The binder covered a mostly helical surface of a DUF3783 domain-containing protein from Clostridiaceae, together with a short strand and the loops near it. This surface mixed aromatic and aliphatic side chains with charges of both signs. The binder was a 72-residue minibinder that presented a helix and a four-stranded sheet. Every structure and outcome here was computed, and no binding was measured.

Target sequence: MLNNHKSILIYGLDKEGQQALIAPNYSTIVISKEMANMKIKEIIDGYKFESNDKELPEEKVVIFNNFTDEELQGMIKLIRAVAPGCILAVVTPTSIDWTFAYLVEHLMEEREWYRSQQKGRS

Starting design: EIIIEFRLKNGDFSEALRIARQIYEELKEENGDDEPNFTMPIFADDDDDDNLVFRARFEIGGRIYRVIVFLQ

This is the structural model for those sequences.
């Protein structure tokens, strides 16, 4: 079933990183700036929009859809090796309705929040 | 906002996910019929430590909850 298909959404990786993540057991979807205003569900469903020219940050992002927890563990180890510093997230019933740009900004804010807590204001 | 931290010795990502889902269900139960806004985790490398840190964020009842699980 197309709606139950495993997929990963990749943004900001170079060609070597993209190729490292291609496998036959899931779809690999490469995100471009033209897709910034597309909702996550639209991207997963394969719709193509001519989105507005909204700026996306220069970040490496990988988003997982419909993977098991065990599969995620293996994928995360691979991505940390081939694309250090990549932002990783899982599609949830909340985020599937967000635009890609909004999701990325949210993830960056959460990363910055964690980094500020790690320093502890000291 | 409320921060909940765990440290897992020999834990893995699957255990961190289970913890986050359990907390989601407890928050949903505590707040009646409201459904939490639930975003699945950001994995961030700590350049000084290389430890994997699992994070999840829930928003319900006007509060933000962050679950942080340190994997060793």
């Amino acid at each position: 079933m197309l709606n139950n298909h495993k997929s990963i959404l990749i943004y900001g990786l170079d060609k070597e990183g993209q190729q490292a993540l291609i496998a036959p057991n899931y779809s690999t979807i490469v995100i471009s700036k033209e897709m910034a205003n597309m909702k996550i569900k639209e991207i997963i469903d394969g719709y193509k929009f001519e989105s507005n020219d909204k700026e996306l940050p220069e970040e490496k992002v990988v988003i997982f859809n419909n993977f098991t927890d065990e599969e995620l563990q293996g994928m995360i180890k691979l991505i940390r090796a081939v694309a250090p510093g990549c932002i990783l997230a899982v599609v949830t019933p909340t985020s599937i309705d967000w635009t890609f740009a909004y999701l990325v900004e949210h993830l960056m804010e959460e990363r910055e929040w964690y980094r500020s807590q790690q320093k502890g204001r000291s | 906002e409320i921060i909940i931290e765990f440290r897992l010795k020999n834990g893995d990502f699957s255990e961190a996910l289970r913890i986050a889902r359990q907390i989601y269900e407890e928050l949903k139960e505590e707040n009646g019929d409201d459904e939490p806004n639930f975003t699945m985790p950001i994995f961030a490398d700590d350049d000084d430590d290389d430890n994997l840190v699992f994070r999840a964020r829930f928003e319900i009842g006007g509060r933000i909850y962050r679950v942080i699980v340190f994997l060793q």

At the start, the binder's helix lay against target Asp69, Leu72, Gln73 and Ile76. Its second strand ran past target Val90, Thr92, Thr94, Trp98 and His106, and the other strands mainly met target Glu110, Trp113 and Tyr114. Each variant was made from the best design so far, initially the starting design, and compared with it. All substitutions were in the binder.

Phe38Tyr, in the second strand, performed about as well as the starting design in silico. Phenylalanine had made backbone hydrogen bonds to target Thr92 and Thr94, and tyrosine kept only the latter. The added hydroxyl found no steady partner, and the substitution was not kept.

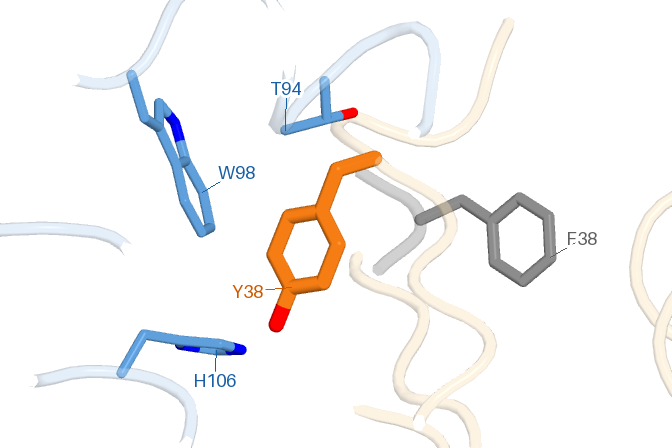
Phe38Tyr near target Thr94, Trp98 and His106, with the old side chain gray, the new one orange and target residues blue. These views use one predicted model apiece and draw its polar contacts as dashes; the text goes by what most predictions agree on, which may be fewer bonds.

Met40Lys and Ala44Leu in the second strand, with Ile68Glu in the fourth, underperformed in silico. No reliable complex was predicted. Met40 had rested on target Val90 and Thr92, Ile68 had lain against target Trp113, and Ala44 had grazed target Arg80. Putting charges at two nonpolar contacts was a plausible cause, though the effects could not be separated.

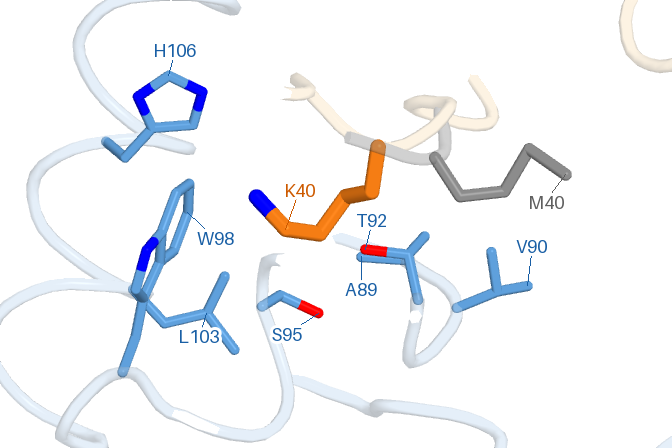
Met40Lys among target Val90, Thr92, Trp98 and His106.

Thr39Asn, in the second strand, underperformed in silico and left the placement of the binder uncertain. Threonine had touched target Trp98 and His106 and hydrogen-bonded to the histidine. Asparagine can also hydrogen-bond, but it lacks the methyl group and the branching that favors a strand, and either may have mattered.

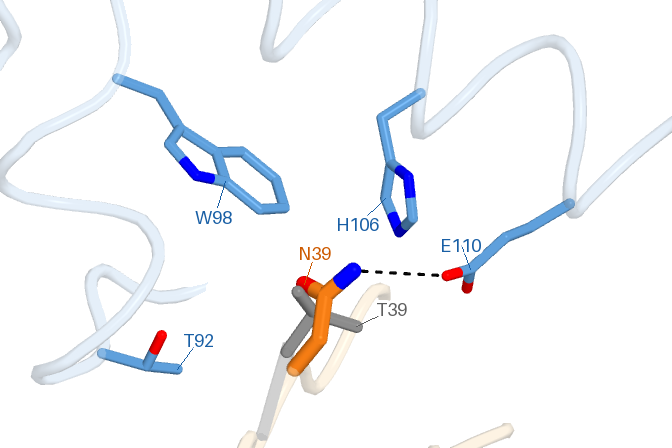
Thr39Asn beside target Trp98 and His106.

With Leu52Asp in the third strand, performance in silico was essentially unchanged. Leucine had leaned on target Arg80. Aspartate kept that contact and added a salt bridge, and binder Ala44 also settled against the arginine. The cost of taking charged groups out of water may have offset the new pairing, and Leu52 stayed.

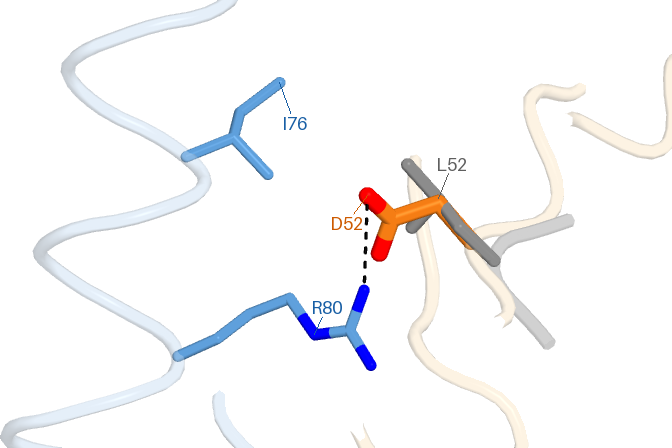
Leu52Asp near target Ile76 and Arg80.

A variant combining Leu17Tyr in the helix, Asp45Tyr in a loop and Arg57Tyr in the third strand underperformed in silico. It had no dependable pose. Leu17 had touched target Asp69, Asp45 had lacked a steady partner, and Arg57 had lain against target His106 and Glu110, forming a salt bridge with the glutamate. Tyrosine could not replace that charge, but the added bulk at any of the three sites might also have been responsible.

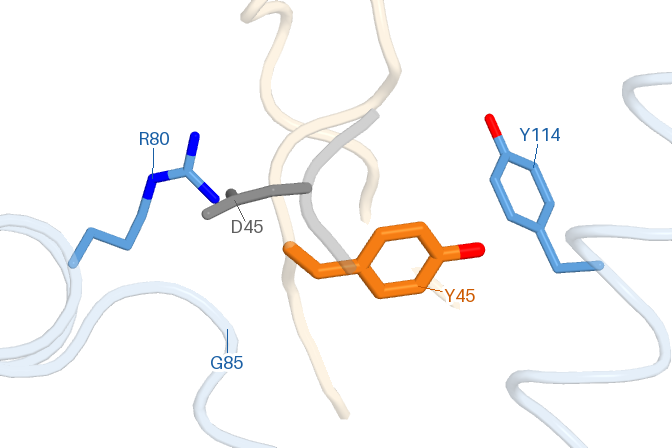
Asp45Tyr near target Arg80, Gly85 and Tyr114, with the variant laid onto the earlier pose.

Met40Glu and Phe43Ala in the second strand, together with Arg66Glu in the fourth, underperformed in silico. The binder could not be placed with confidence. Arg66 had paired with target Glu110 and rested on target Trp113, so reversing its charge probably introduced repulsion. Met40's contact with target Val90 and Thr92 was also at stake, whereas Phe43 had made no lasting contact. No substitution could be blamed individually.

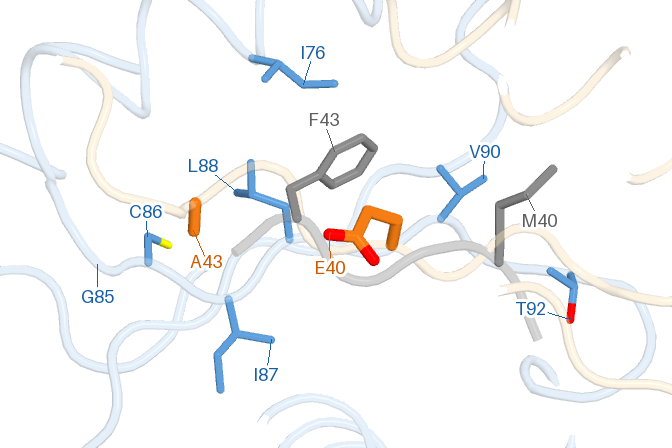
Phe43Ala and Met40Glu near target Ile76, Leu88, Val90 and Thr92, with the variant laid onto the earlier pose.

Glu1Ser, at the binder's N-terminus, outperformed the starting design in silico and became the best design so far. Glutamate had hydrogen-bonded to target Trp113, while serine made no steady contact. Elsewhere, binder Arg55 gained a hydrogen bond to the backbone of target Glu110. Removing a negative charge from that neighborhood may have helped, but the contacts did not clearly explain the gain.

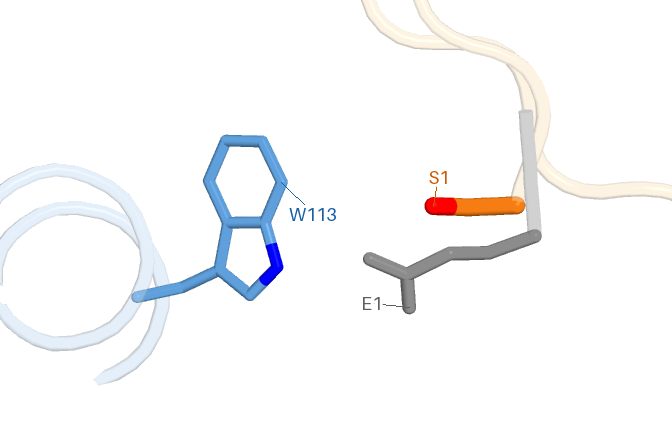
Glu1Ser beside target Trp113.

Met40Lys alone, in the second strand, underperformed by a wide margin in silico and gave no credible pose. In the best design so far, methionine only brushed target Ala89, Val90, Thr92, Trp98 and His106. Light as those contacts were, their largely nonpolar setting probably offered a lysine charge little compensation for lost water.

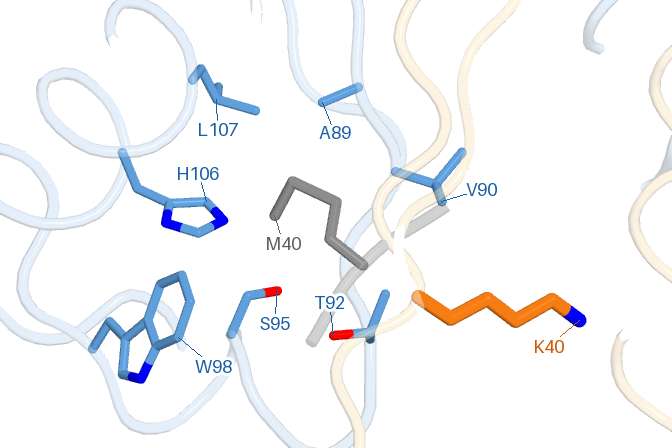
Met40Lys among target Ala89, Val90, Thr92, Trp98 and His106.

Arg55Val, in the third strand, strongly outperformed the best design so far in silico and was carried forward. Arginine had bonded to the backbone of target Glu110 and lain on target Tyr114. Valine barely reached those residues or target Trp113, and the binder shifted. Binder Phe43 left target Ile76 for Arg111 and Tyr114, while binder Pro41 took over from Ile42 against target Leu107. A short side chain suited to a strand seemed to let the sheet seat more favorably.

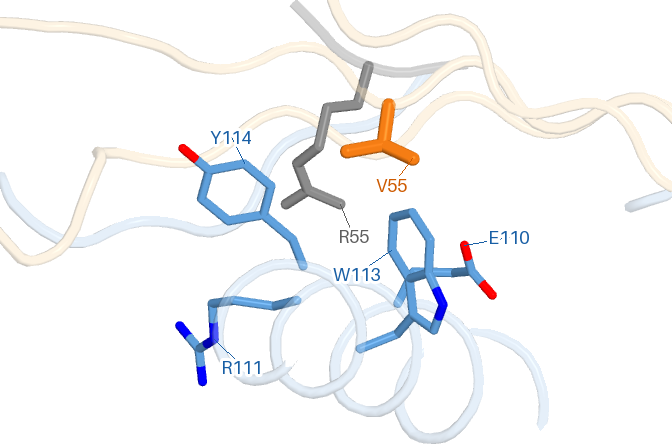
Arg55Val near target Glu110, Arg111, Trp113 and Tyr114.

Ala44Ile, in the second strand, underperformed badly in silico. Alanine had skimmed target Arg115, whereas isoleucine pressed against target Arg111 and Tyr114. Binder Pro41 gained a backbone hydrogen bond with target Val90 but left target Leu107 and Glu110, and binder Thr39 lost its bond to target His106. In this background, the larger side chain apparently gained its contacts at the expense of the rest of the strand.

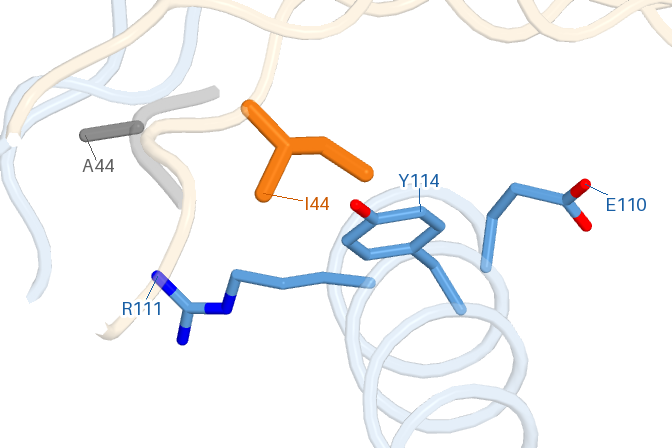
Ala44Ile near target Glu110, Arg111 and Tyr114.

Ser14Ala and Leu17Met in the helix, with Pro41Thr in the second strand, outperformed the best design so far in silico, and all three were kept. Ala14 lost serine's side-chain hydrogen bond to target Gln73, retained the backbone one and touched target Asp69. Met17 stayed on target Asp69 but lacked leucine's contact with target Leu72. Thr41 met target Leu107 and Glu110, as proline had. Since the contacts changed little, the gain may have come from alanine suiting a helix and threonine a strand, though neither was tested alone.

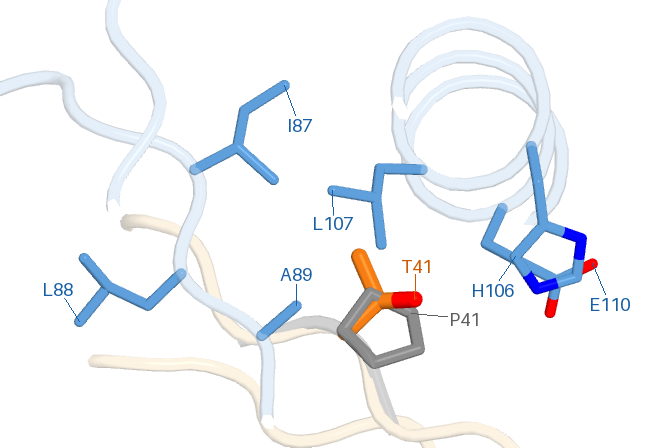
Pro41Thr near target Leu88, Leu107 and Glu110.

Met40Lys and Ala44Ile in the second strand, plus Asp50Gly in a loop, underperformed severely in silico. The pose moved. Where methionine had touched target Val90, lysine lay against target Thr92 and made backbone hydrogen bonds to it and to Thr94. Position 44, previously free, met target Ile76 and paired with the backbone of target Leu88, while Gly50 kept aspartate's backbone bond to target Arg80. Binder Phe38 lost target Thr92, and binder Thr39 lost target Trp98. The strand appeared to have slid along the target, with lysine a suspect given its earlier result alone.

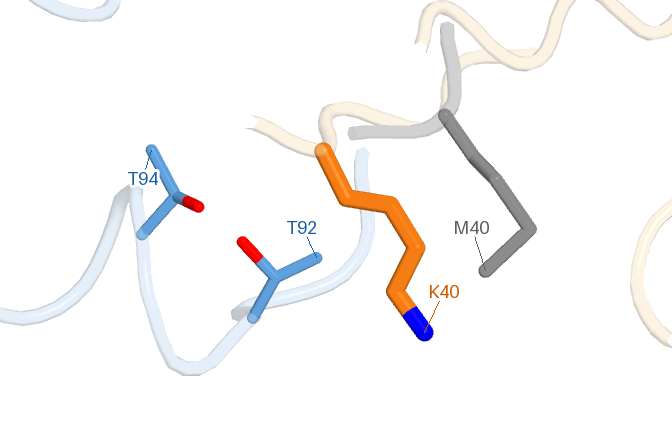
Met40Lys near target Thr92 and Thr94, with the old binder laid onto the new pose.

Ala44Ile by itself, in the second strand of the updated design, came out roughly level in silico and was not adopted. Alanine had no steady partner here, and isoleucine only grazed target Arg80, Gly85 and Arg115. Binder Arg7 also moved away from the like charge of target Arg121. The contrast with the earlier Ala44Ile variant suggested that tolerance for bulk depended on the rest of the binder, perhaps on having threonine at position 41.

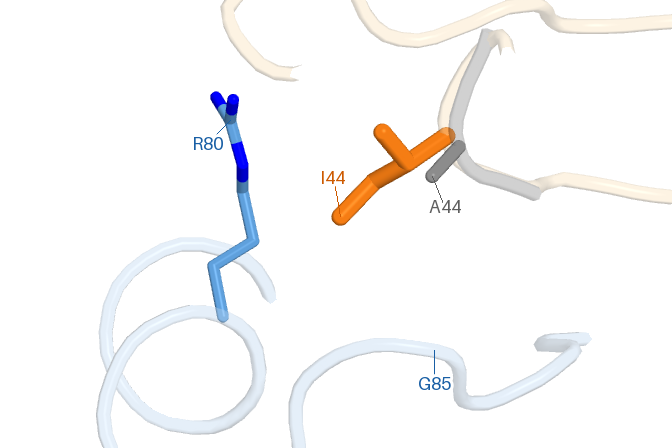
Ala44Ile near target Arg80 and Gly85.

Pro36Asn, in the loop before the second strand, underperformed in silico. Proline had hardly touched target Thr94, while asparagine made a backbone hydrogen bond to it and contacted target Pro93. However, binder Asn37 and Phe38 lost their packing against target Thr94 and Thr92, respectively, and binder Glu5 lost its salt bridge with target Arg121. Proline's rigidity may have helped position the strand.

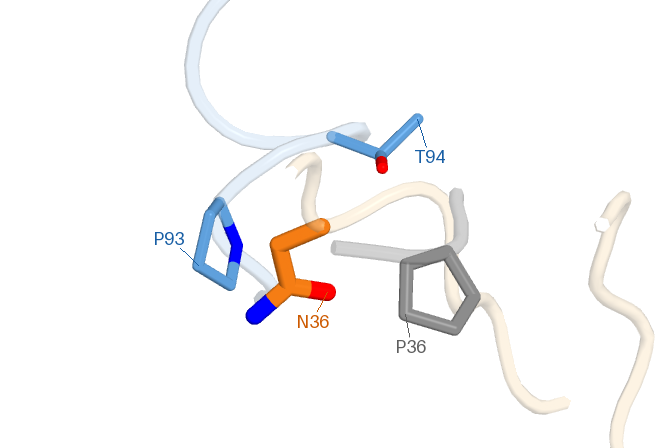
Pro36Asn near target Pro93 and Thr94, with the old binder laid onto the new pose.

Ala14Tyr and Arg21Tyr in the helix, with Val53Leu in the third strand, greatly underperformed in silico. The binder was displaced. Position 14 lost target Asp69 and Gln73, position 21 traded its salt bridge with target Asp69 for contact with target Pro93, and binder Phe13 left target Ile76. Leu53 stayed on target Tyr114, as valine had. The two large rings may have kept the helix from seating, although no substitution was isolated.

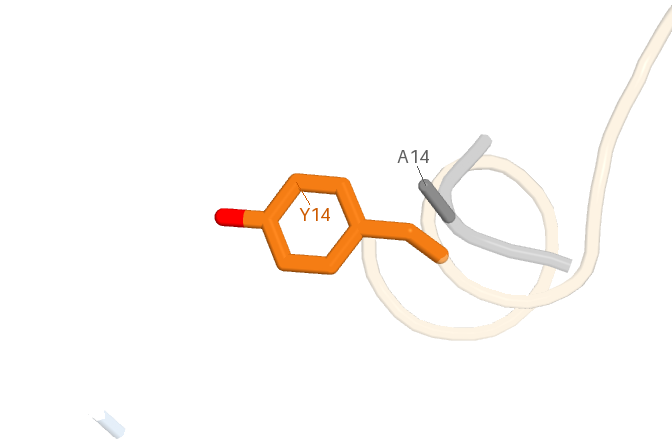
Ala14Tyr, with the old binder laid onto the new pose and no target residue close enough to be drawn.

A variant with Ser1Gly at the N-terminus, Ile42Lys in the second strand and Arg57Gln in the third underperformed heavily in silico. No convincing complex emerged. Ser1 had merely brushed target Trp113, but Ile42 had both packed against target Leu88 and paired with its backbone, and Arg57 had formed a salt bridge with target Glu110. A new charge beside leucine, the loss of the ion pair, or both could have been responsible.

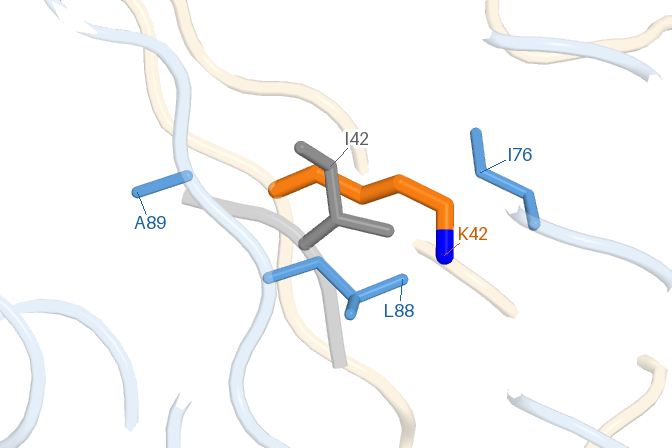
Ile42Lys near target Ile76, Leu88 and Ala89.

Glu30Lys, in the helix, made no appreciable difference in silico and was not retained. Neither side chain had a steady contact with the target, which probably explained why the charge reversal was tolerated.

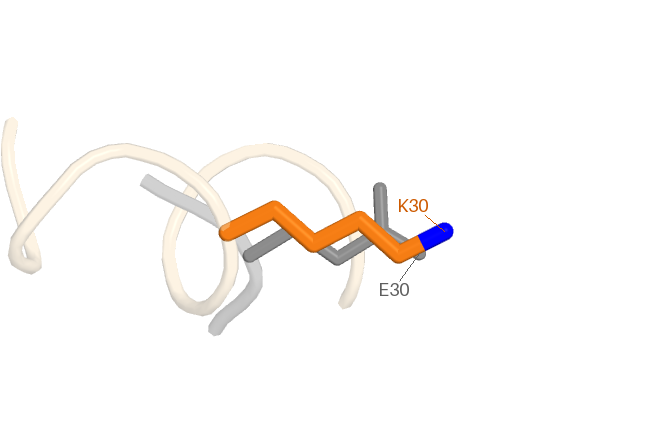
Glu30Lys, with no target residue close enough to be drawn.

Phe13Val, in the helix, outperformed the best design so far in silico and replaced it. Valine kept phenylalanine's contacts with target Leu72, Gln73 and Ile76 and added a backbone hydrogen bond to Gln73. Binder Met17 now reached target Leu72 as well. The smaller hydrophobic group probably let the two helices fit together more closely.

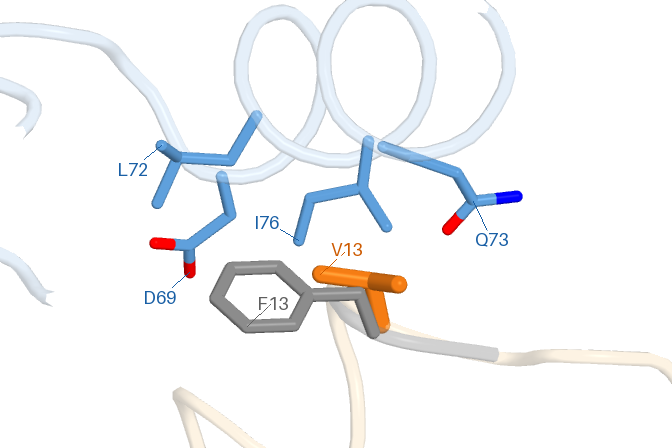
Phe13Val near target Asp69, Leu72, Gln73 and Ile76.

Phe43Tyr, in the second strand, underperformed in silico. Both rings lay against target Arg111 and Tyr114, so the contacts did not account for the difference. The hydroxyl may have been partly buried without a hydrogen-bonding partner.

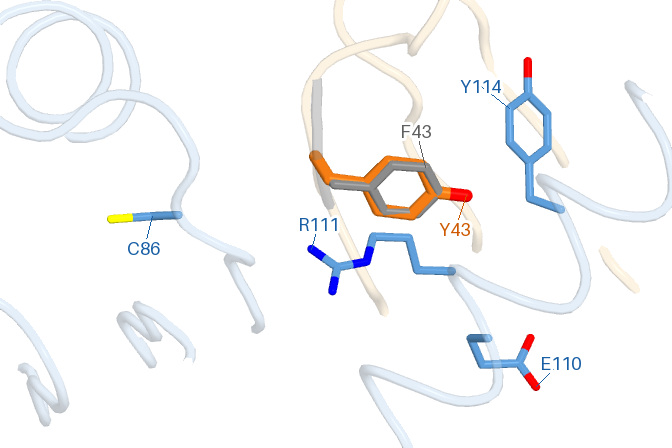
Phe43Tyr near target Arg111 and Tyr114.

The best design overall carried Glu1Ser, Phe13Val, Ser14Ala, Leu17Met, Pro41Thr and Arg55Val. It far outperformed the starting design in silico, and its interface was predicted with confidence.

Final design: SIIIEFRLKNGDVAEAMRIARQIYEELKEENGDDEPNFTMTIFADDDDDDNLVFVARFEIGGRIYRVIVFLQ

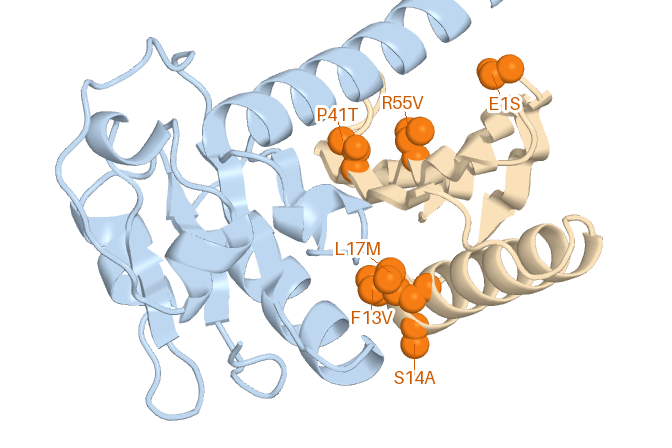
The final complex, with the target pale blue, the binder pale orange and side chains that differ from the start as orange spheres.

The predictions favored a binder whose second strand followed the target closely, with backbone hydrogen bonds from Phe38 to target Thr92 and Thr94 and from Ile42 to target Leu88. Along it, they favored Thr39 against target Trp98 and His106, nonpolar Met40 on target Val90, and Phe43 against target Arg111 and Tyr114. Thr41, introduced alongside other substitutions, covered target Leu107 and Glu110. In the helix, compact Val13 suited target Leu72, Gln73 and Ile76, accompanied by Ala14 and Met17.

On the rest of the sheet, the preferred design had a short valine at position 55, with hydrophobic Ile3, Val53, Ile68 and Phe70 covering target Trp113 and Tyr114. Complementary charges completed the modelled interface, though none was tested alone: binder Arg57 and Arg66 met target Glu110, binder Arg21 met target Asp69, and binder Glu5 and Asp46 met target Arg121 and Arg115, respectively. The predictions argued against lysine at binder position 40, asparagine at 36 or 39, tyrosine at 43 and, in some backgrounds, bulk at 44. Combinations that removed the arginines facing the target's acids also fared poorly. Overall, the predictions favored modestly sized side chains that let the helix and sheet seat together, and a new contact was no guarantee of a gain.